Editing a nanobody against a DUF374 protein

A loop proline lies among glycines and small hydrophobic side chains on the target, a DUF374 domain-containing protein from Acidobacteriota. The starting nanobody covers this patch and reaches a nearby helix. Every structure here is a prediction, and every binding outcome is inferred from those structures rather than measured.

Target: MGERTWYPAGRAVGLLLRAWRLTVRVEARNREVLTSPYVLALWHGRMIGSLMDNFDTGCVAMVSRSNDGALAAGIAEQLGIVAARGSSSRGGREALSEMEDMMRGGAVPFGALTVDGPRGPWREVKPGVIALARRLRAPLIPITFSCRRAWVLRSWDRMVLPRPFAKVVVAYGEPWPPERLAGESTDVLRGVAQAINALTASLDREVAGRELWPPA

Starting nanobody: EVQLLESGGGEVQPGGSLRLSCAASGFTVSGSHMSWYRQAPGKQREWVSTIFGGGITIYAESVKGRFTISRDNAKNTLYLQMSSLRAEDTAVYYCAKRKGLSIPVTNPESLYWGQGTLVTVKP

Here is the predicted structure of the unmutated complex.
């Protein structure tokens, strides 16, 4: 029912994102750390510019089976990204298992998770990212982006949108190897959040000349 | 319409090398997600390597460090460079192309297949 209207709308949004991508110049930092398999970890509010370095990668991202999930699946498919979908509102565990199966089977080269989404709280890492990386024995790699000319939305995630014709810089952080992820859960979650925040603040200062978000 | 034609198989001594080719038609190899699989006699077909549309490559653990997947966009051809070959690498090797990202890879209809090329590593 909702798939009939929301999925095609998602594909249309994906085309708009491709057109948007053509108006900006994208530069990547530290991409050489990416050796498959891995799990990218990012704040929900920094996903748009980060996505612009990742079209057509075949990576897997989690989406819900709701109307919002159908929209997200349409976007992902248009952009050459695989959507792993759960069965219900608590389908996060099922979607995580689907991502694991795809990564083990060679269907996708890596997974990507917005670690504070889909509902926040803003800049709080959910354990699901850690669980996935641990099960796969895969490194967890922070990713973010910044740009000099951006819109910053007032939404829960303070989403950053690059303005057309901006320079977008996407940065990959130092990998967290699986053995580092095996530590005490609270310490690991806090450490990952700190890593993403430090990468984001540093990149904002370099690229935008100021931090786009208030200090964490 | 989509056609995949493998070549380059043959007999080789242990430790030897071969380069497999997969000539593609009906689509462009550039920007496509493509894979090599293999099937030993009496065994199930197993995944060997994938190159994704953006150029990322991944390998099964059993071949990592010995095999290299690549493509030549001008020739619209996928390659598998195999080195340090072992007896257990003996199999029919298949080129495969994903039909789409929304079709699960485990679905038998999720891939277009070539006819295969036989690689035999002599004892």

Numbering runs sequentially along each chain. The binder's CDR2 rests on that proline, target P109, and on target T57 and G58, while CDR3 reaches target E77, G80 and A107. Each round edits the incumbent, the best binder design so far.

Q: What does I56L do in CDR2?

A: It is predicted to be harmful. Binder I56 lies against target T57 and P109, and with leucine the complex cannot be modelled reliably. Since the two side chains are equal in size, isoleucine's branching near the backbone probably matters to the fit.

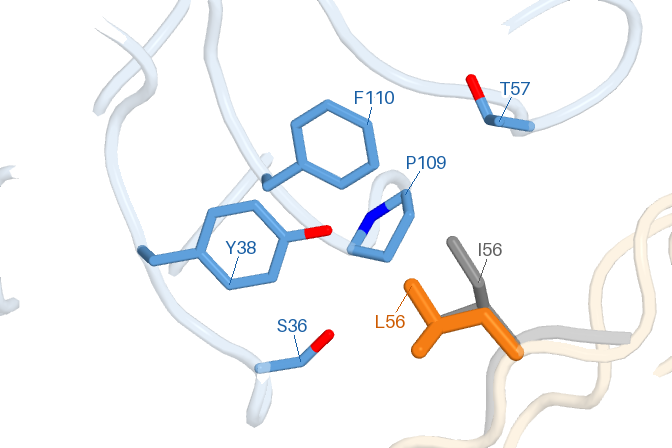
I56L is shown by target T57 and P109, with the old side chain gray, the new one orange and target residues blue. Each close-up shows one of several predicted models, with close polar atoms joined by dashes; the description keeps to bonds found in a majority of the models.

Q: How do T50K and G53Y, both in CDR2, fare?

A: They make a poorer predicted binder. Binder T50 hydrogen-bonds to the backbone of target G106, and binder G53 grazes target D56. Either larger side chain might crowd the interface, but the variant's placement is too uncertain to tell.

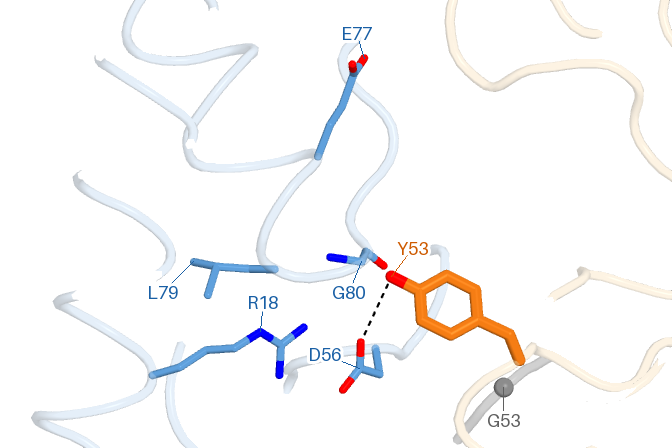
G53Y is shown near target R18, D56 and E77.

Q: What follows from H33S in CDR1 with G54E in CDR2?

A: The pair is predicted to diminish binding. Binder H33 brushes target D56, G58 and G80, while binder G54 shares a backbone hydrogen bond with that aspartate. No dependable pose emerges, though a glutamate so near an aspartate could be repelled.

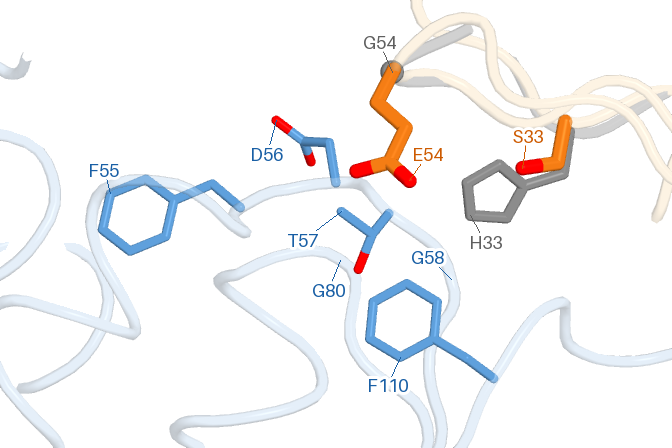
G54E and H33S appear with target D56, G58 and G80.

Q: What about F52Y in CDR2 with L101I in CDR3?

A: The result is a poorer predicted binder, with no clear docking position. Binder F52 nestles among target T57, G58, A107, V108 and P109, and binder L101 meets target G80. An added hydroxyl may suit that snug site badly, although either edit could be responsible.

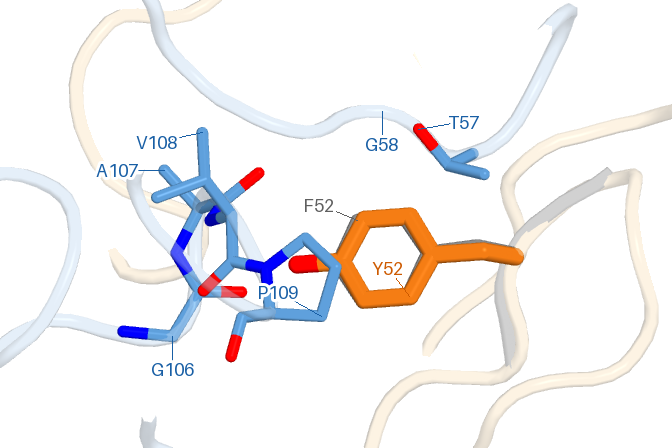
F52Y is drawn among target T57, G58, V108 and P109.

Q: How does the design respond to I58T in CDR2 and G100R in CDR3?

A: These edits are predicted to boost binding, and both enter the incumbent. Binder G100 has no steady contact, whereas arginine lies against target Y7 and hydrogen-bonds to it. The smaller binder T58 keeps target P109 but leaves G106, and the pose shifts. Arginine's reach plausibly helps, though its effect is not isolated.

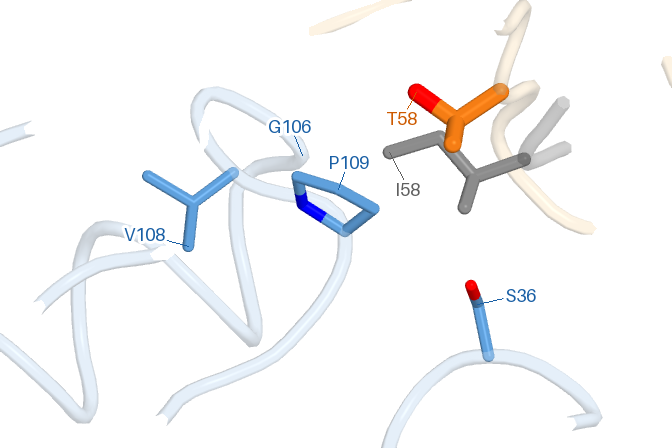
I58T is shown beside target G106 and P109.

Q: What happens with T58P in CDR2 and V105T in CDR3?

A: They are predicted to be harmless but bring no gain, so the incumbent stays. Proline still rests on target P109, while threonine loosens valine's contact with target M102. Elsewhere, gains such as a salt bridge from binder R100 to target E3 may offset losses such as binder F52's contacts with target A107 and V108.

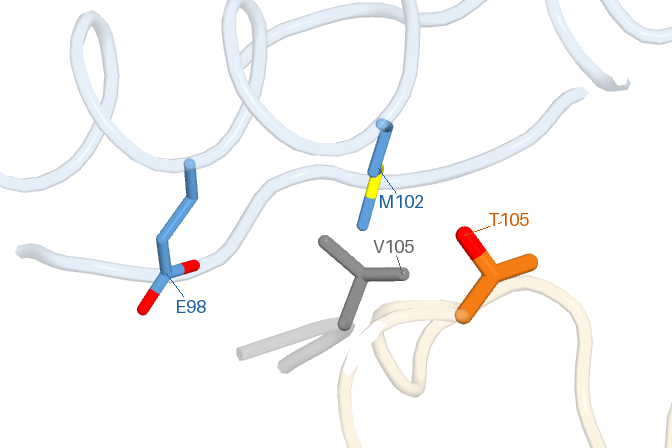
V105T appears near target E98 and M102.

Q: What if F52Y in CDR2 accompanies R100S in CDR3?

A: This combination is predicted to be harmful, and it yields no trustworthy pose. Serine is probably too short to replace arginine against target Y7. F52Y now features in two losing pairs, which casts suspicion on the hydroxyl without proving it at fault.

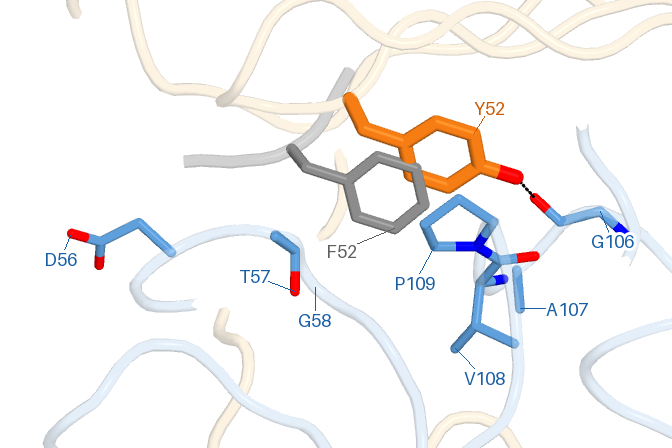
F52Y is shown with target T57, G58, A107 and P109.

Q: How do the CDR3 edits R98I and R100F fare?

A: The variant is a comparable predicted binder and is not kept. In a shifted pose, binder I98 meets target V108, where arginine only skimmed target V82 and A83. Binder F100 gives up target Y7 to lie on target E77 and bond backbone to backbone with target A83. The new contacts seem to compensate for the old.

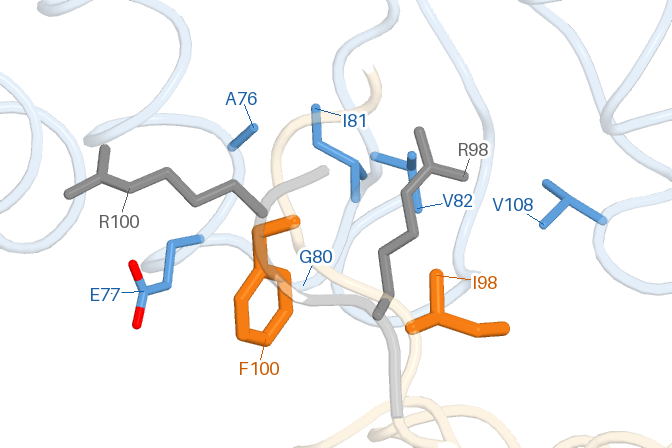
R98I and R100F appear with target E77, V82 and V108.

Q: What do G53Q and T58D do in CDR2?

A: They are predicted to diminish binding greatly, and the nanobody cannot be placed with confidence. Binder G53 lies by target D56, and binder T58 on target P109. Pressing a charged aspartate against proline's nonpolar ring may be costly, but glutamine could contribute too.

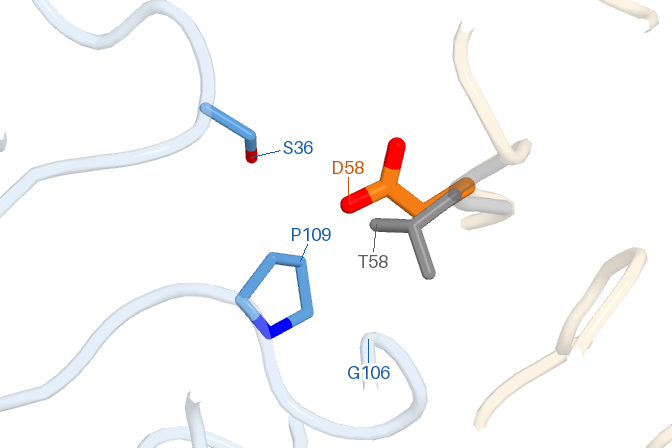
T58D is drawn beside target S36, G106 and P109.

Q: What comes of G54N in CDR2 with S102F in CDR3?

A: A far poorer predicted binder results, with no reliable pose. Asparagine may disturb the loop shape that lets binder G54 bond to the backbone of target D56. Phenylalanine may lack room where binder S102 lightly touches target A73, E77, A83 and R85.

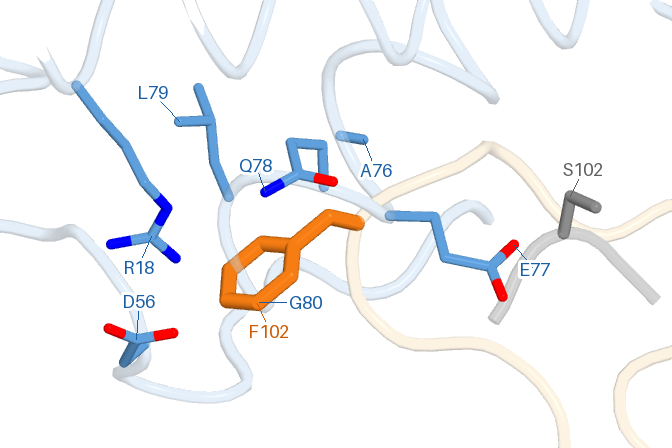
S102F is shown near target A76, E77 and G80.

Q: And S102K alone, in CDR3?

A: It is predicted to be very harmful. Serine's faint contacts do not explain so large a loss, and the variant's pose is unresolved. This part of the loop may need a small side chain.

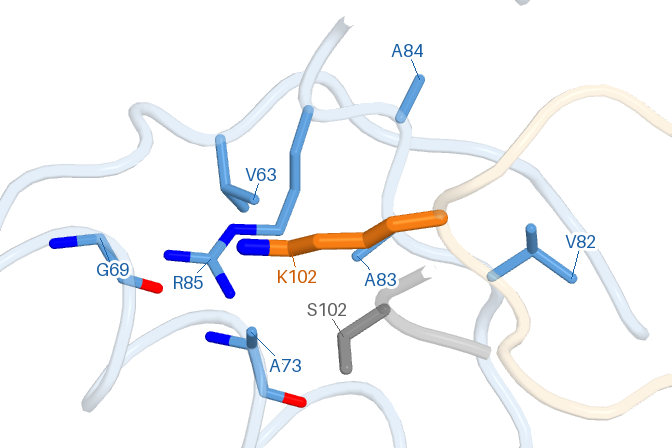
S102K appears with target A73, A83 and R85.

Q: How do F52M in CDR2 and I103H in CDR3 turn out?

A: Together they are predicted to diminish binding, leaving the docking uncertain. Binder I103 has no steady partner, so the likelier cause is losing the flat, rigid ring between target G58 and P109. The round does not separate the edits.

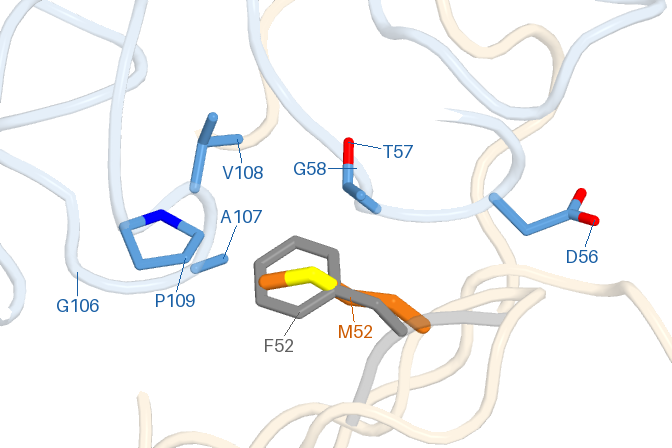
F52M is drawn among target T57, G58, V108 and P109.

Q: What is the effect of H33N in CDR1?

A: It gives a poorer predicted binder. In the incumbent, binder H33 lies against target G58 and G80 and hydrogen-bonds to the latter's backbone. Asparagine produces no convincing pose, perhaps because it lacks the ring's reach and packing surface.

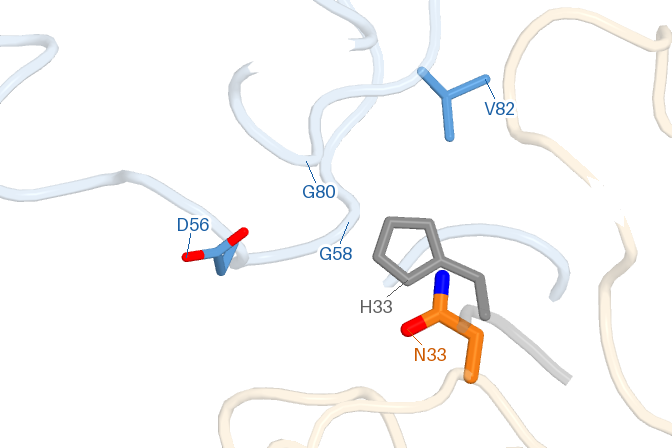
H33N is shown by target D56, G58 and G80.

Q: What does G53R do in CDR2?

A: It is predicted to boost binding greatly and joins the incumbent. Where glycine merely grazes target D56, arginine lies along it and forms a salt bridge, apparently outweighing the like charge of nearby target R18. The pose shifts: binder H33 leaves target G80, while binder S102 gains contact with target A76 and hydrogen bonds to target E77. Tyrosine and glutamine, tried here only in pairs, offer no such charge.

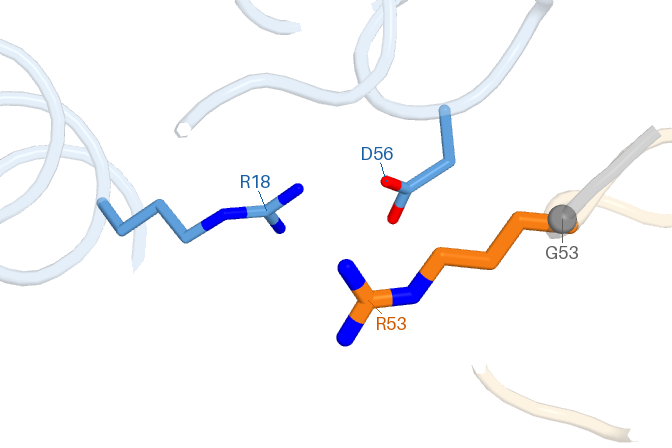
G53R appears with target R18 and D56.

Q: How do I103E and V105P fare in CDR3?

A: They are predicted to be helpful, and both are carried forward. Binder P105 settles against target A107, which valine only brushes. Binder E103 has no steady contact, where isoleucine skimmed target V82, and binder R100 loses its hydrogen bond to target Y7. Proline may help through packing and a stiffer loop, but the gain belongs to the pair.

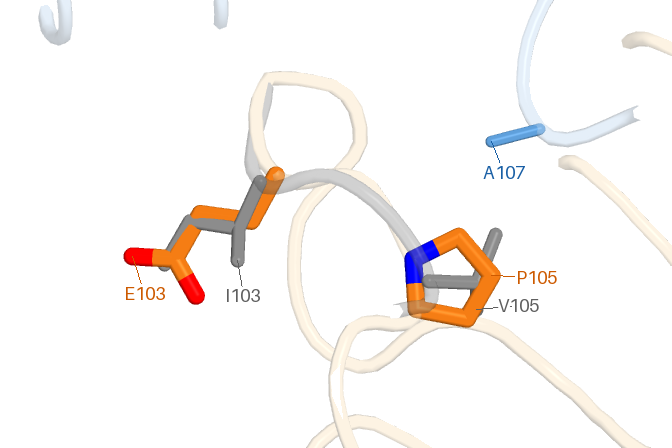
V105P and I103E are drawn with target A107.

Q: What follows from S102M and P104E in CDR3?

A: The variant is a much poorer predicted binder. Methionine keeps the backbone hydrogen bond to target E77 and adds contacts with target A73 and A83, but loses serine's side-chain bond to that glutamate. Binder E104 touches target M102, as proline does. Losing the hydroxyl, or proline's rigidity, may outweigh the added contacts.

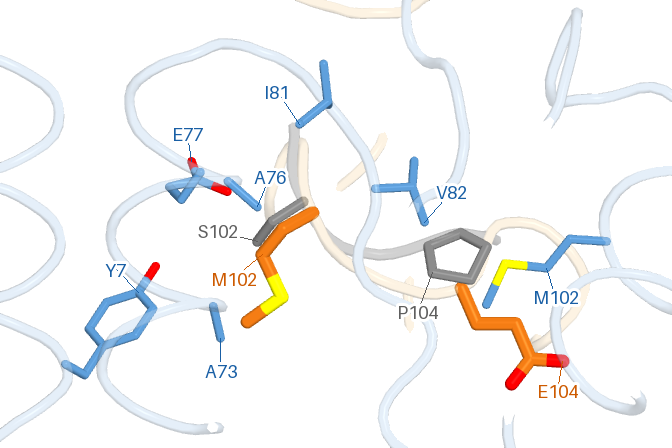
S102M and P104E appear near target A73, E77 and M102.

Q: What do E109A and L111Y do in CDR3?

A: They are predicted to diminish binding sharply. Neither position steadily touches the target before or after, so direct contacts cannot explain it. The loop may rearrange: despite some gains elsewhere, binder R98 loses its hydrogen bond to target A107, and binder R100 and S102 lose packing against target E77 and A76, respectively.

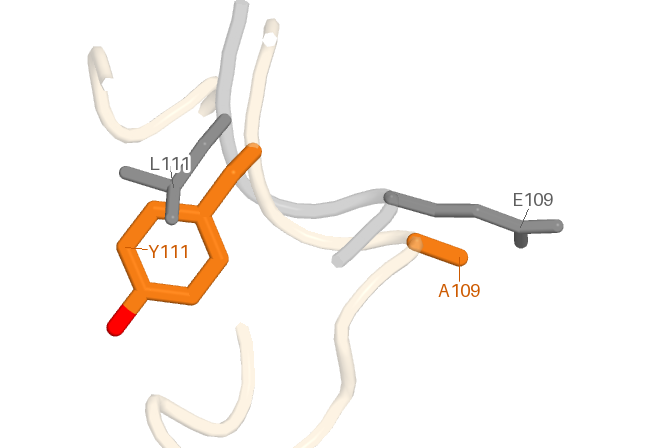
E109A and L111Y are shown with no target residue close enough to draw.

The best design overall carries G53R, I58T, G100R, I103E and V105P. It is a far better predicted binder than the start, with a confidently modelled interface.

Final nanobody: EVQLLESGGGEVQPGGSLRLSCAASGFTVSGSHMSWYRQAPGKQREWVSTIFRGGITTYAESVKGRFTISRDNAKNTLYLQMSSLRAEDTAVYYCAKRKRLSEPPTNPESLYWGQGTLVTVKP

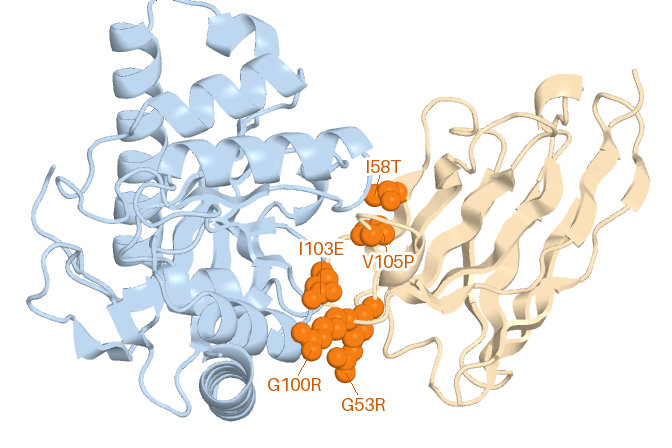
The whole final complex shows the target in pale blue and the binder in pale orange, with side chains that differ from the start as orange spheres.

Against this target, the predictions favor a CDR2 that combines charge pairing with close packing. Binder R53 forms a salt bridge with target D56, and binder G54 bonds to its backbone. Binder F52 and I56 cover target T57 and P109, supported by a compact, uncharged residue at binder position 58. In CDR1, histidine is favored at position 33, against target G58.

In CDR3, they favor a small hydrogen-bonding serine at binder position 102, facing target E77, and prolines at 104 and 105 against target M102 and A107. Binder R98 bonds to the backbone of target A107, and binder R100 reaches target E3, Y7 and E77, although a hydrophobic pair replaces these arginines harmlessly in an earlier design.

The predictions argue against leucine at binder position 56, asparagine at 33 and bulk at 102. Less certainly, because the evidence comes from paired edits, they discourage replacing binder F52 or G54, placing an acid at 58, or altering binder E109 and L111, which may shape CDR3 from outside the interface.